A single phenylalanine stands amid the valines, leucines and alanines of the binding site on this target, an ESX-1 secretion-associated protein from Dietzia. The site is mostly helical and hydrophobic, with a threonine and a histidine at one end. Nothing here has been assayed, and every structure and effect on binding is a model's prediction.

Target sequence: MTDGAIDVHVDGLRELGTGLTTLADTLGGALEAVDGLPIDAVAPVVGPVGADFMSALMAATARHREVLAGLARVTDAAGELVLETTRLFEESDAAGARAIGTAGTDLTERWV

The first baseline is a 64-residue minibinder: SKKEPIDLLFQIAEVNLMDPDEFEEFLKGYLRDAIDDEDELDELLKYVDKKMKKFRKKYKKAKN

Backbone model:
Amino acid sequence: MTDGAIDVHVDGLRELGTGLTTLADTLGGALEAVDGLPIDAVAPVVGPVGADFMSALMAATARHREVLAGLARVTDAAGELVLETTRLFEESDAAGARAIGTAGTDLTERWV
Amino acid sequence: SKKEPIDLLFQIAEVNLMDPDEFEEFLKGYLRDAIDDEDELDELLKYVDKKMKKFRKKYKKAKN
């Protein structure tokens, strides 16, 4: 059994980890939106007069995609790390509770 | 009409969160080079102004 201070820290870590993996999923959805942009449909209509404009659009699309992809990877990795840290704290509390049978000593053991 | 391609260009700009001032400059510059008919150009520039108001609102919300 976890005391109130540990529950707050673990719950906070879980919320952070879940929030980060949810954000990574949202970034994945944004990547899909970028990949679905109708650049092929627009390019013939803009034609040769708009070649510099199309080049700027394509460069902006590629740059934005790279930013989103990088953010998604880092955010997902951070979320998984935070959630794994949360699971380790929960496992340590459960193991301490089984070994001692009292909630009062579990916190001290975890910090060694 | 040329409004349909303009709508697609705004979709691209909105999804990519392109800077609204830079996008407007690029688009209006392109239209001035591409459209010879002065009445058609004026109509399209007014349409762009209307779409830019919506894009700036979306951009502001997305950056906040």
């Amino acid at each position: 059994m976890t005391d109130g201070a540990i529950d707050v820290h673990v719950d906070g870590l879980r919320e952070l980890g879940t929030g980060l993996t949810t954000l990574a999923d949202t970034l994945g959805g944004a990547l899909e939106a970028v990949d679905g942009l109708p650049i092929d449909a627009v390019a013939p209509v803009v034609g040769p007069v708009g070649a510099d404009f199309m080049s700027a659009l394509m460069a902006a699309t590629a740059r934005h995609r790279e930013v989103l992809a990088g953010l998604a990877r880092v955010t997902d990795a951070a979320g998984e790390l935070v959630l794994e840290t949360t699971r380790l704290f929960e496992e340590s509390d459960a193991a301490g509770a089984r070994a001692i049978g009292t909630a009062g000593t579990d916190l001290t053991e975890r910090w060694v | 009409s040329k409004k349909e391609p303009i709508d697609l260009l705004f979709q691209i700009a909105e999804v990519n969160l392109m800077d609204p001032d830079e996008f407007e400059e690029f688009l209006k510059g392109y239209l001035r080079d591409a459209i010879d008919d002065e009445d058609e150009l004026d109509e399209l520039l007014k349409y762009v102004d209307k779409k830019m108001k919506k894009f700036r609102k979306k951009y502001k919300k997305a950056k906040n």

The binder meets the target with its first two helices and the loop between them. Each variant is compared with the baseline, meaning the best design so far.

In the F26W variant, the predicted interaction with the target is weakened. F26, on the binder's second helix, rests against target F53 and A56. With tryptophan there, the binder cannot be placed with confidence. The larger double ring may be hard to fit beside the target helix, and the baseline stays as it is.

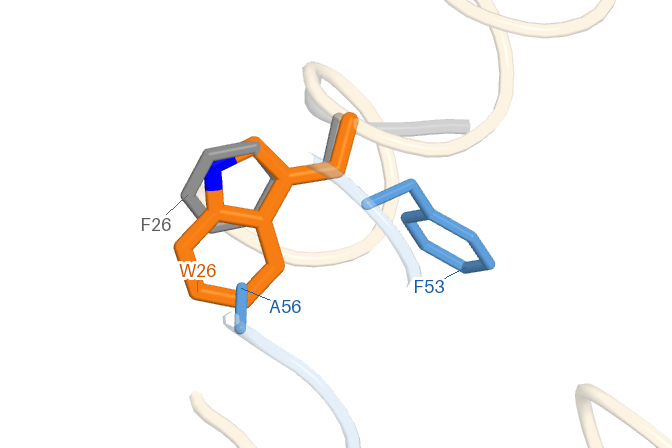
F26W beside target F53 and A56, with the old side chain in gray, the new one in orange and target residues in blue. Throughout, dashed lines are the polar contacts of just the one model drawn; the text counts only contacts that most of the models share.

The I12M variant is predicted to bind less strongly. I12, on the binder's first helix, nestles against target L37 and I39, whereas methionine yields no reliable complex. Both are hydrophobic, so the loss may reflect shape: a compact, branched side chain gives way to a longer, more flexible one.

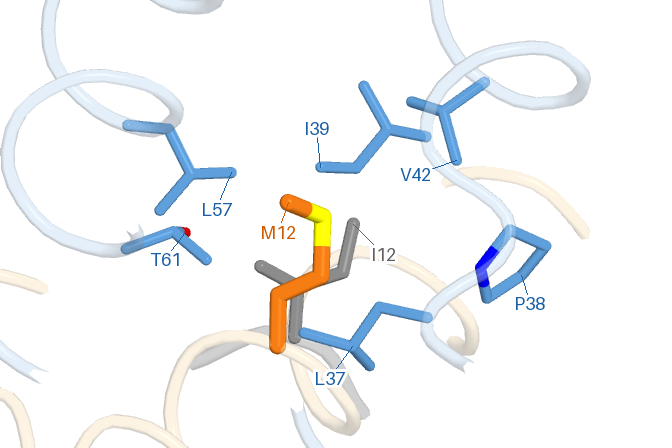
I12M among target L37, I39, V42 and L57.

What is modeled in this case is I12R, and it appears to impair binding to the target. The binder's placement is again uncertain. Arginine would bring a charge to target L37 and I39, whose side chains cannot compensate for the water it would shed. Isoleucine is kept.

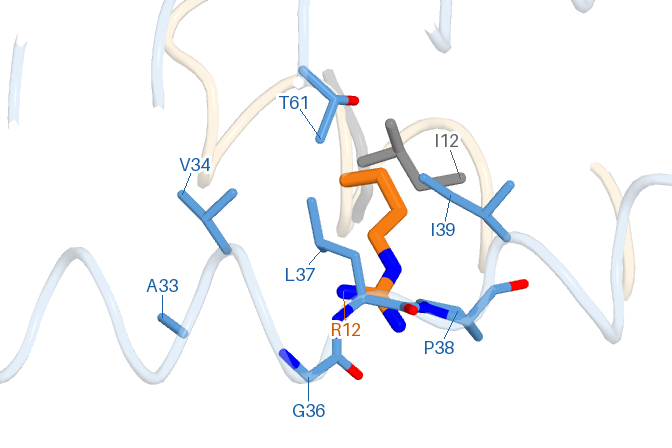
I12R laid onto the baseline pose, near target V34, L37 and I39.

Introduced into the baseline, F26I produces a predicted loss in binding. The ring that meets target F53 and A56 is gone, and no dependable arrangement emerges. Hydrophobic character alone seems insufficient at this position, and isoleucine's branch close to the backbone may fit awkwardly.

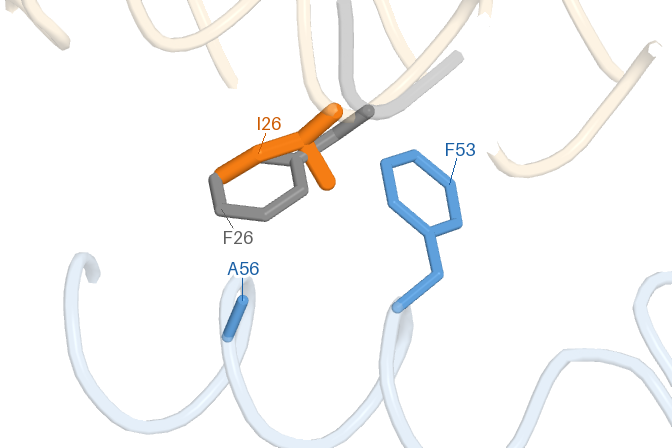
F26I next to target F53 and A56.

If M18L is tested, it is expected to come out behind the baseline. M18 reaches from the binder's loop to target L57 and A60. The leucine variant has no trustworthy pose, but one possibility is that this contact needs methionine's extra reach and flexibility.

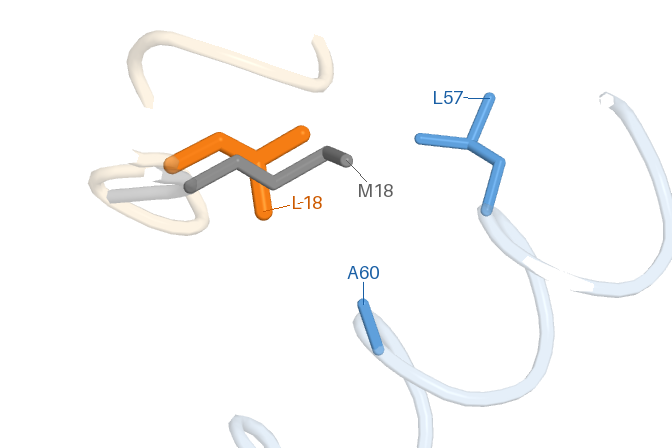
M18L with target L57 and A60.

In the L27V variant, the modeled interaction with the target is weakened. L27 belongs to a group of second-helix side chains around target F53, and with valine the binding geometry is unresolved. Valine is shorter and less suited to a helix, either of which could loosen the group.

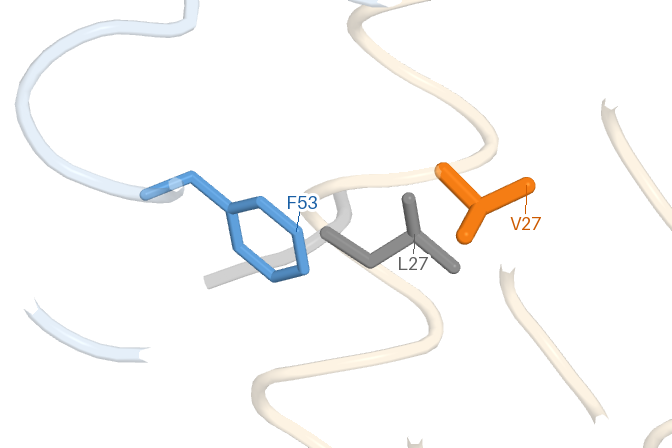
L27V beside target F53.

The L27W variant probably binds less strongly, according to the prediction. Replacing leucine's contact with target F53 by a large ring also leaves the complex ill defined. Since smaller and larger residues both fall behind, the space seems to suit something of leucine's size. The starting design remains the baseline.

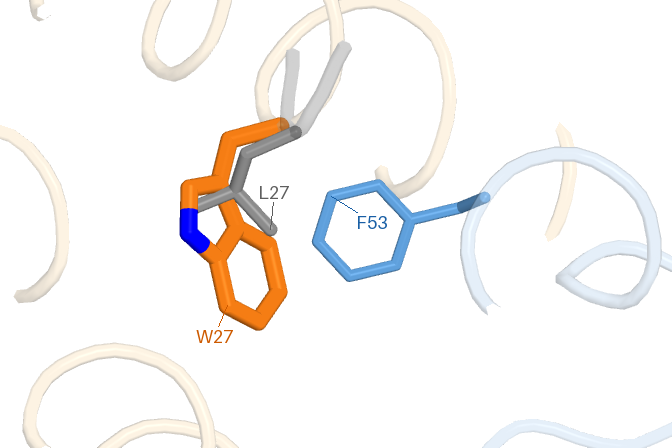
L27W beside target F53.

Modeled next is L17Q, and it appears to enhance binding to the target greatly. Leucine and glutamine at this binder loop position both lie against target H64, while binder L8 loses its contact with target V42. These contacts do not explain so large a gain, though a polar amide may suit the histidine and nearby water better than a hydrocarbon does. L17Q is carried forward into the baseline.

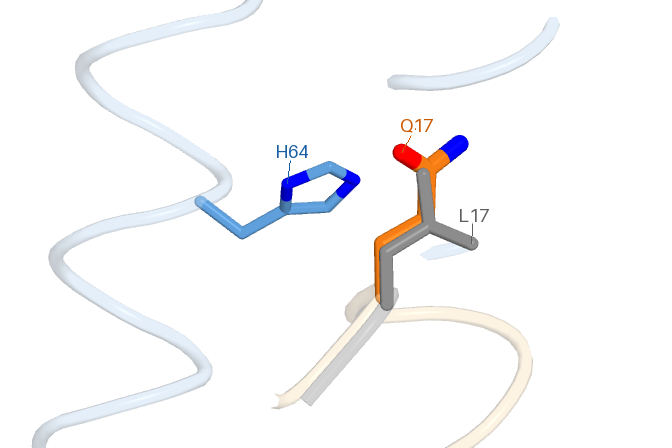
L17Q alongside target H64.

Introduced into this baseline, N16Q produces a large predicted loss in binding. N16, at the end of the binder's first helix, hydrogen-bonds to target T61 and sits against both T61 and H64. Glutamine keeps the amide, yet no convincing pose results. Its extra methylene may push that amide out of hydrogen-bonding position.

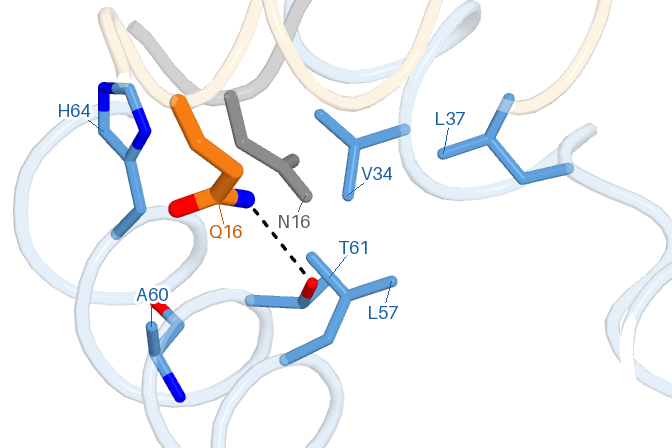
N16Q near target A60, T61 and H64.

If P5W is tested, it is expected to come out far behind the baseline. P5, early in the binder's first helix, touches target V45, and with tryptophan the binder finds no clear seat. Proline is compact and well tolerated at the start of a helix, so the mutation may both crowd the contact and remove a useful backbone constraint.

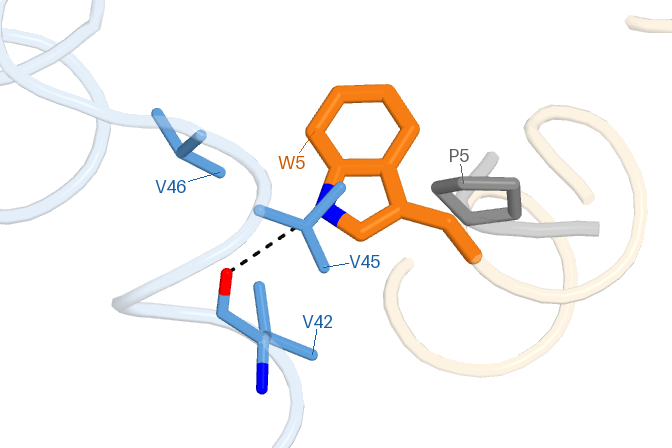
P5W with target V42, V45 and V46.

In the D33Y variant, the computed interaction with the target is greatly weakened. D33, on the binder's second helix, only grazes target V49, yet tyrosine leaves the whole pose in doubt. So slight a contact does not account for the result. A residue can evidently matter to the prediction while having little direct part in the interface.

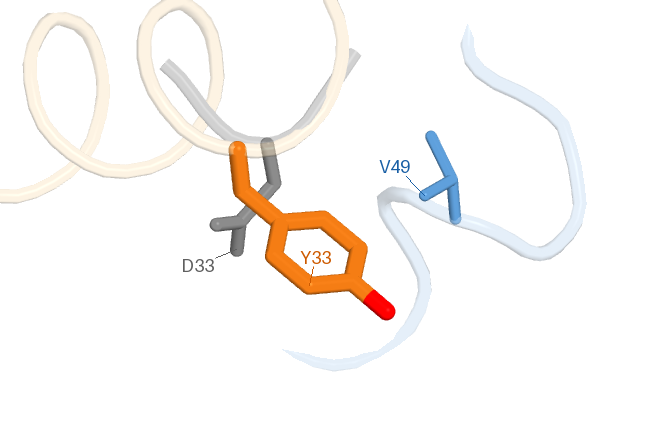
D33Y overlaid on the baseline pose, near target V49.

The L9R variant is predicted to bind far less strongly. L9, on the binder's first helix, bridges target V42 and F53. With arginine, no credible complex forms. The likely difficulty is that a long, charged side chain is entering a hydrophobic space that leucine fits closely.

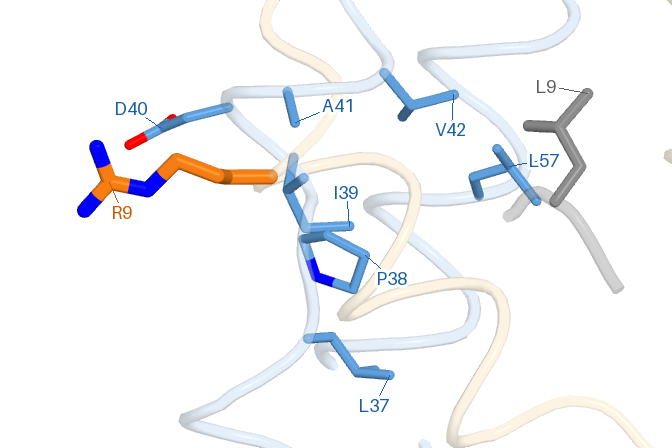
L9R superimposed on the baseline pose, among target L37, I39, V42 and L57.

What is modeled here is N16D, and it appears to impair binding severely. Aspartate is nearly the same size as the asparagine that meets target T61 and H64, but the binder's position becomes unreliable. Its side chain is charged and cannot donate a hydrogen bond. Together with N16Q, this suggests that both the length and the neutral amide of asparagine matter.

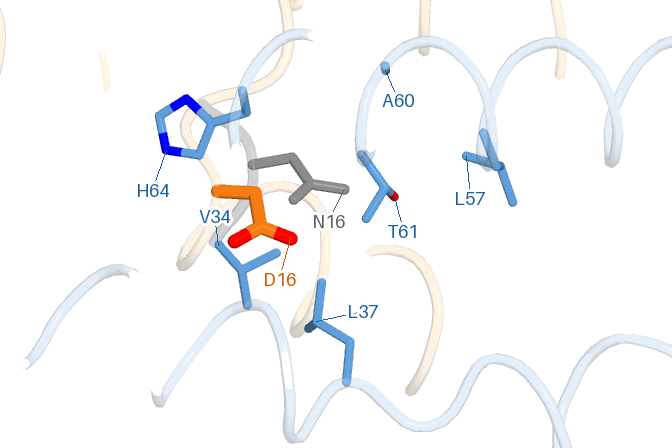
N16D laid onto the baseline pose, near target A60, T61 and H64.

Introduced into the baseline, V15L produces a steep loss in predicted binding. Binder V15 tucks against target A33, V34 and L37, and also makes a backbone hydrogen bond with target H64. The leucine variant cannot be positioned reliably. Even one more carbon may be enough to hold this end of the first helix away from the target.

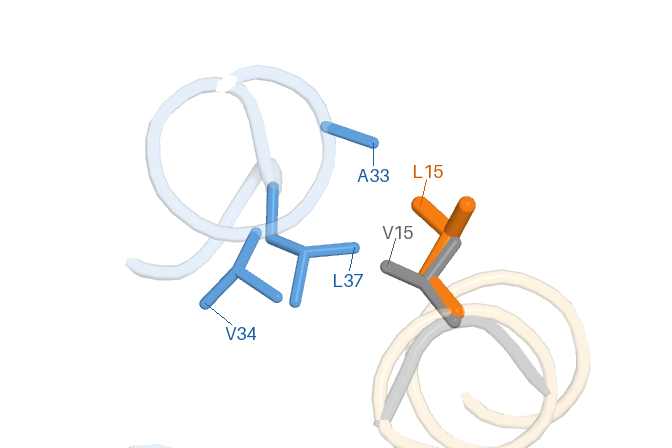
V15L overlaid on the baseline pose, with target A33, V34 and L37.

If F23N is tested, it should, by prediction, come out far behind the baseline. F23, on the binder's second helix, contacts target F53 and L57 in the current baseline, and asparagine gives no settled arrangement. A small polar side chain presumably cannot cover the hydrophobic surface that the ring does.

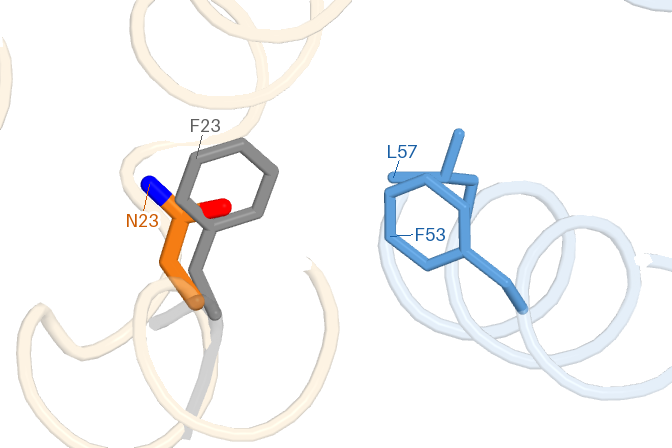
F23N superimposed on the baseline pose, beside target F53 and L57.

In the Q17E variant, the predicted interaction with the target is strengthened. Glutamate lies against target H64, just as glutamine does, so the main difference in the binder's loop is a negative charge. A carboxylate could interact favorably with histidine, especially if the ring is protonated, although no salt bridge is evident. The variant becomes the baseline, with E17 replacing Q17.

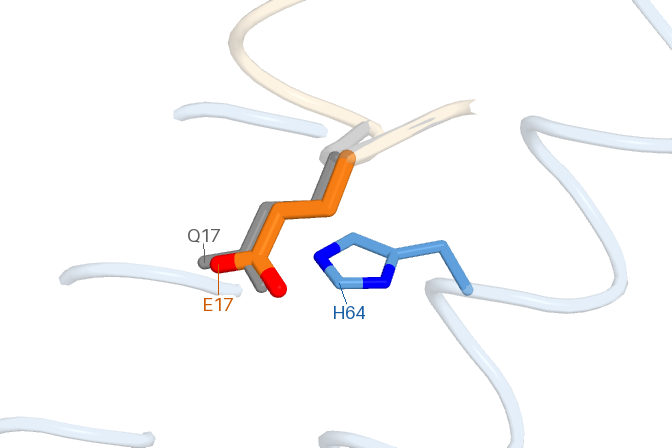
Q17E alongside target H64.

The K63N variant is expected to bind about as strongly as the baseline. Position 63 is near the end of the binder's third helix, where neither lysine nor asparagine keeps a lasting contact with the target. That probably explains why losing the charge matters so little, and the mutation is not retained.

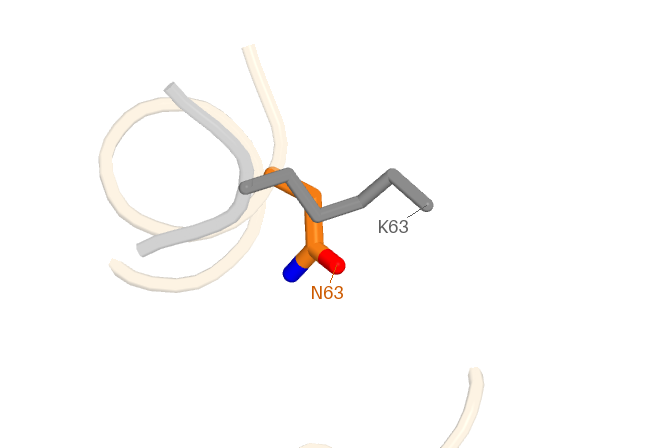
K63N, with no target residue close enough to be drawn.

The mutation modeled in this case is F26Q, and it appears to enhance binding to the target. Glutamine keeps the contact with target F53 and gives up the one with A56, so contacts alone do not explain the gain. The position may favor a slender, flexible side chain whose polar tip can stay in water. That would fit the losses with tryptophan and isoleucine, though those are comparisons with the starting design. F26Q joins E17 in the baseline.

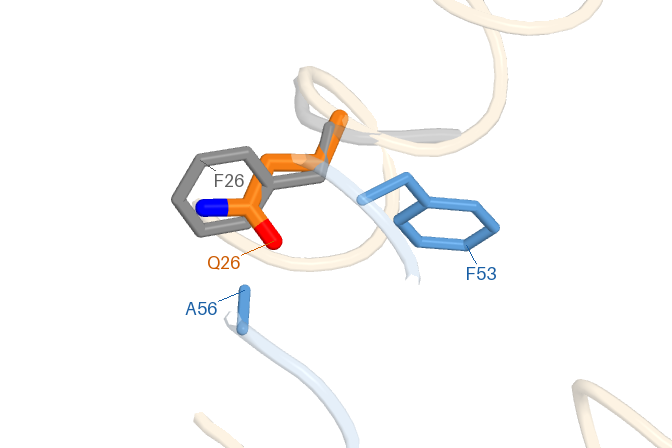
F26Q next to target F53 and A56.

Introduced into the baseline, L9Y produces a large predicted loss in binding. Tyrosine keeps leucine's contacts with target V42 and F53 and also reaches L57, while binder L8 regains target V42. However, binder Y30 shifts both its packing and its hydrogen bond to the target backbone from V46 to V45. The larger residue may force a less favorable fit, a reminder that added contacts need not improve a design. Leucine stays.

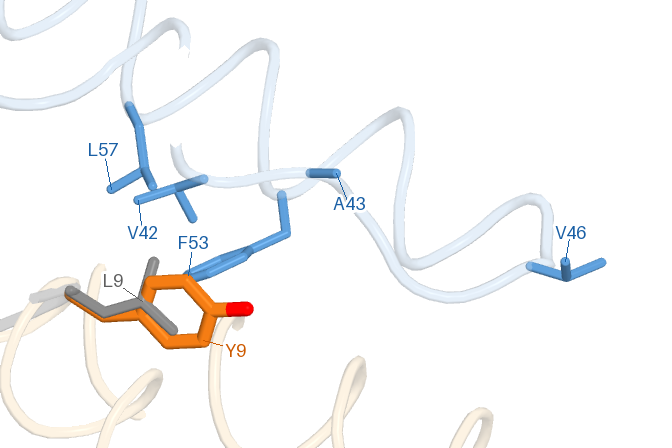
L9Y among target V42, V46, F53 and L57.

The best design overall carries L17E/F26Q relative to the start, with position 17 passing through glutamine on the way. It is predicted to bind far better than the starting design, and its interface is modeled with confidence.

Final sequence: SKKEPIDLLFQIAEVNEMDPDEFEEQLKGYLRDAIDDEDELDELLKYVDKKMKKFRKKYKKAKN

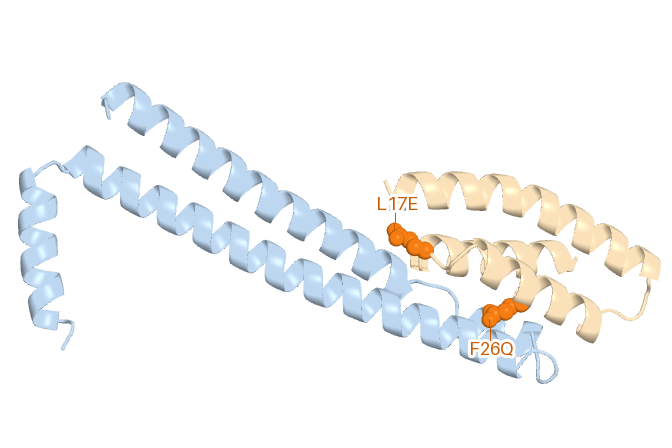
The final complex, with the target in pale blue, the binder in pale orange and the side chains that differ from the start as orange spheres.

For this target, the predictions favor a closely fitted hydrophobic center. On the binder's first helix, that means compact P5 at target V45, L9 between target V42 and F53, I12 against target L37, I39 and L57, and small, branched V15 against target A33, V34 and L37. Flexible M18 in the loop covers target L57 and A60. On the second helix, F23, L27 and Y30 surround target F53, and Y30, which is never varied, also hydrogen-bonds to the backbone of target V46.

Around that center, the predictions favor particular polar residues on the binder: asparagine at 16 for its hydrogen bond to target T61, glutamine or preferably glutamate at 17 beside target H64, and glutamine at 26 beside target F53. They also favor aspartate over tyrosine at binder position 33, for unclear reasons. The binder changes they argue against are arginine at 9 or 12, extra bulk at 5, 9, 15, 26 or 27, a small polar residue at 23, and even conservative swaps that alter reach, branching or hydrogen bonding at 12, 15, 16, 18 or 27.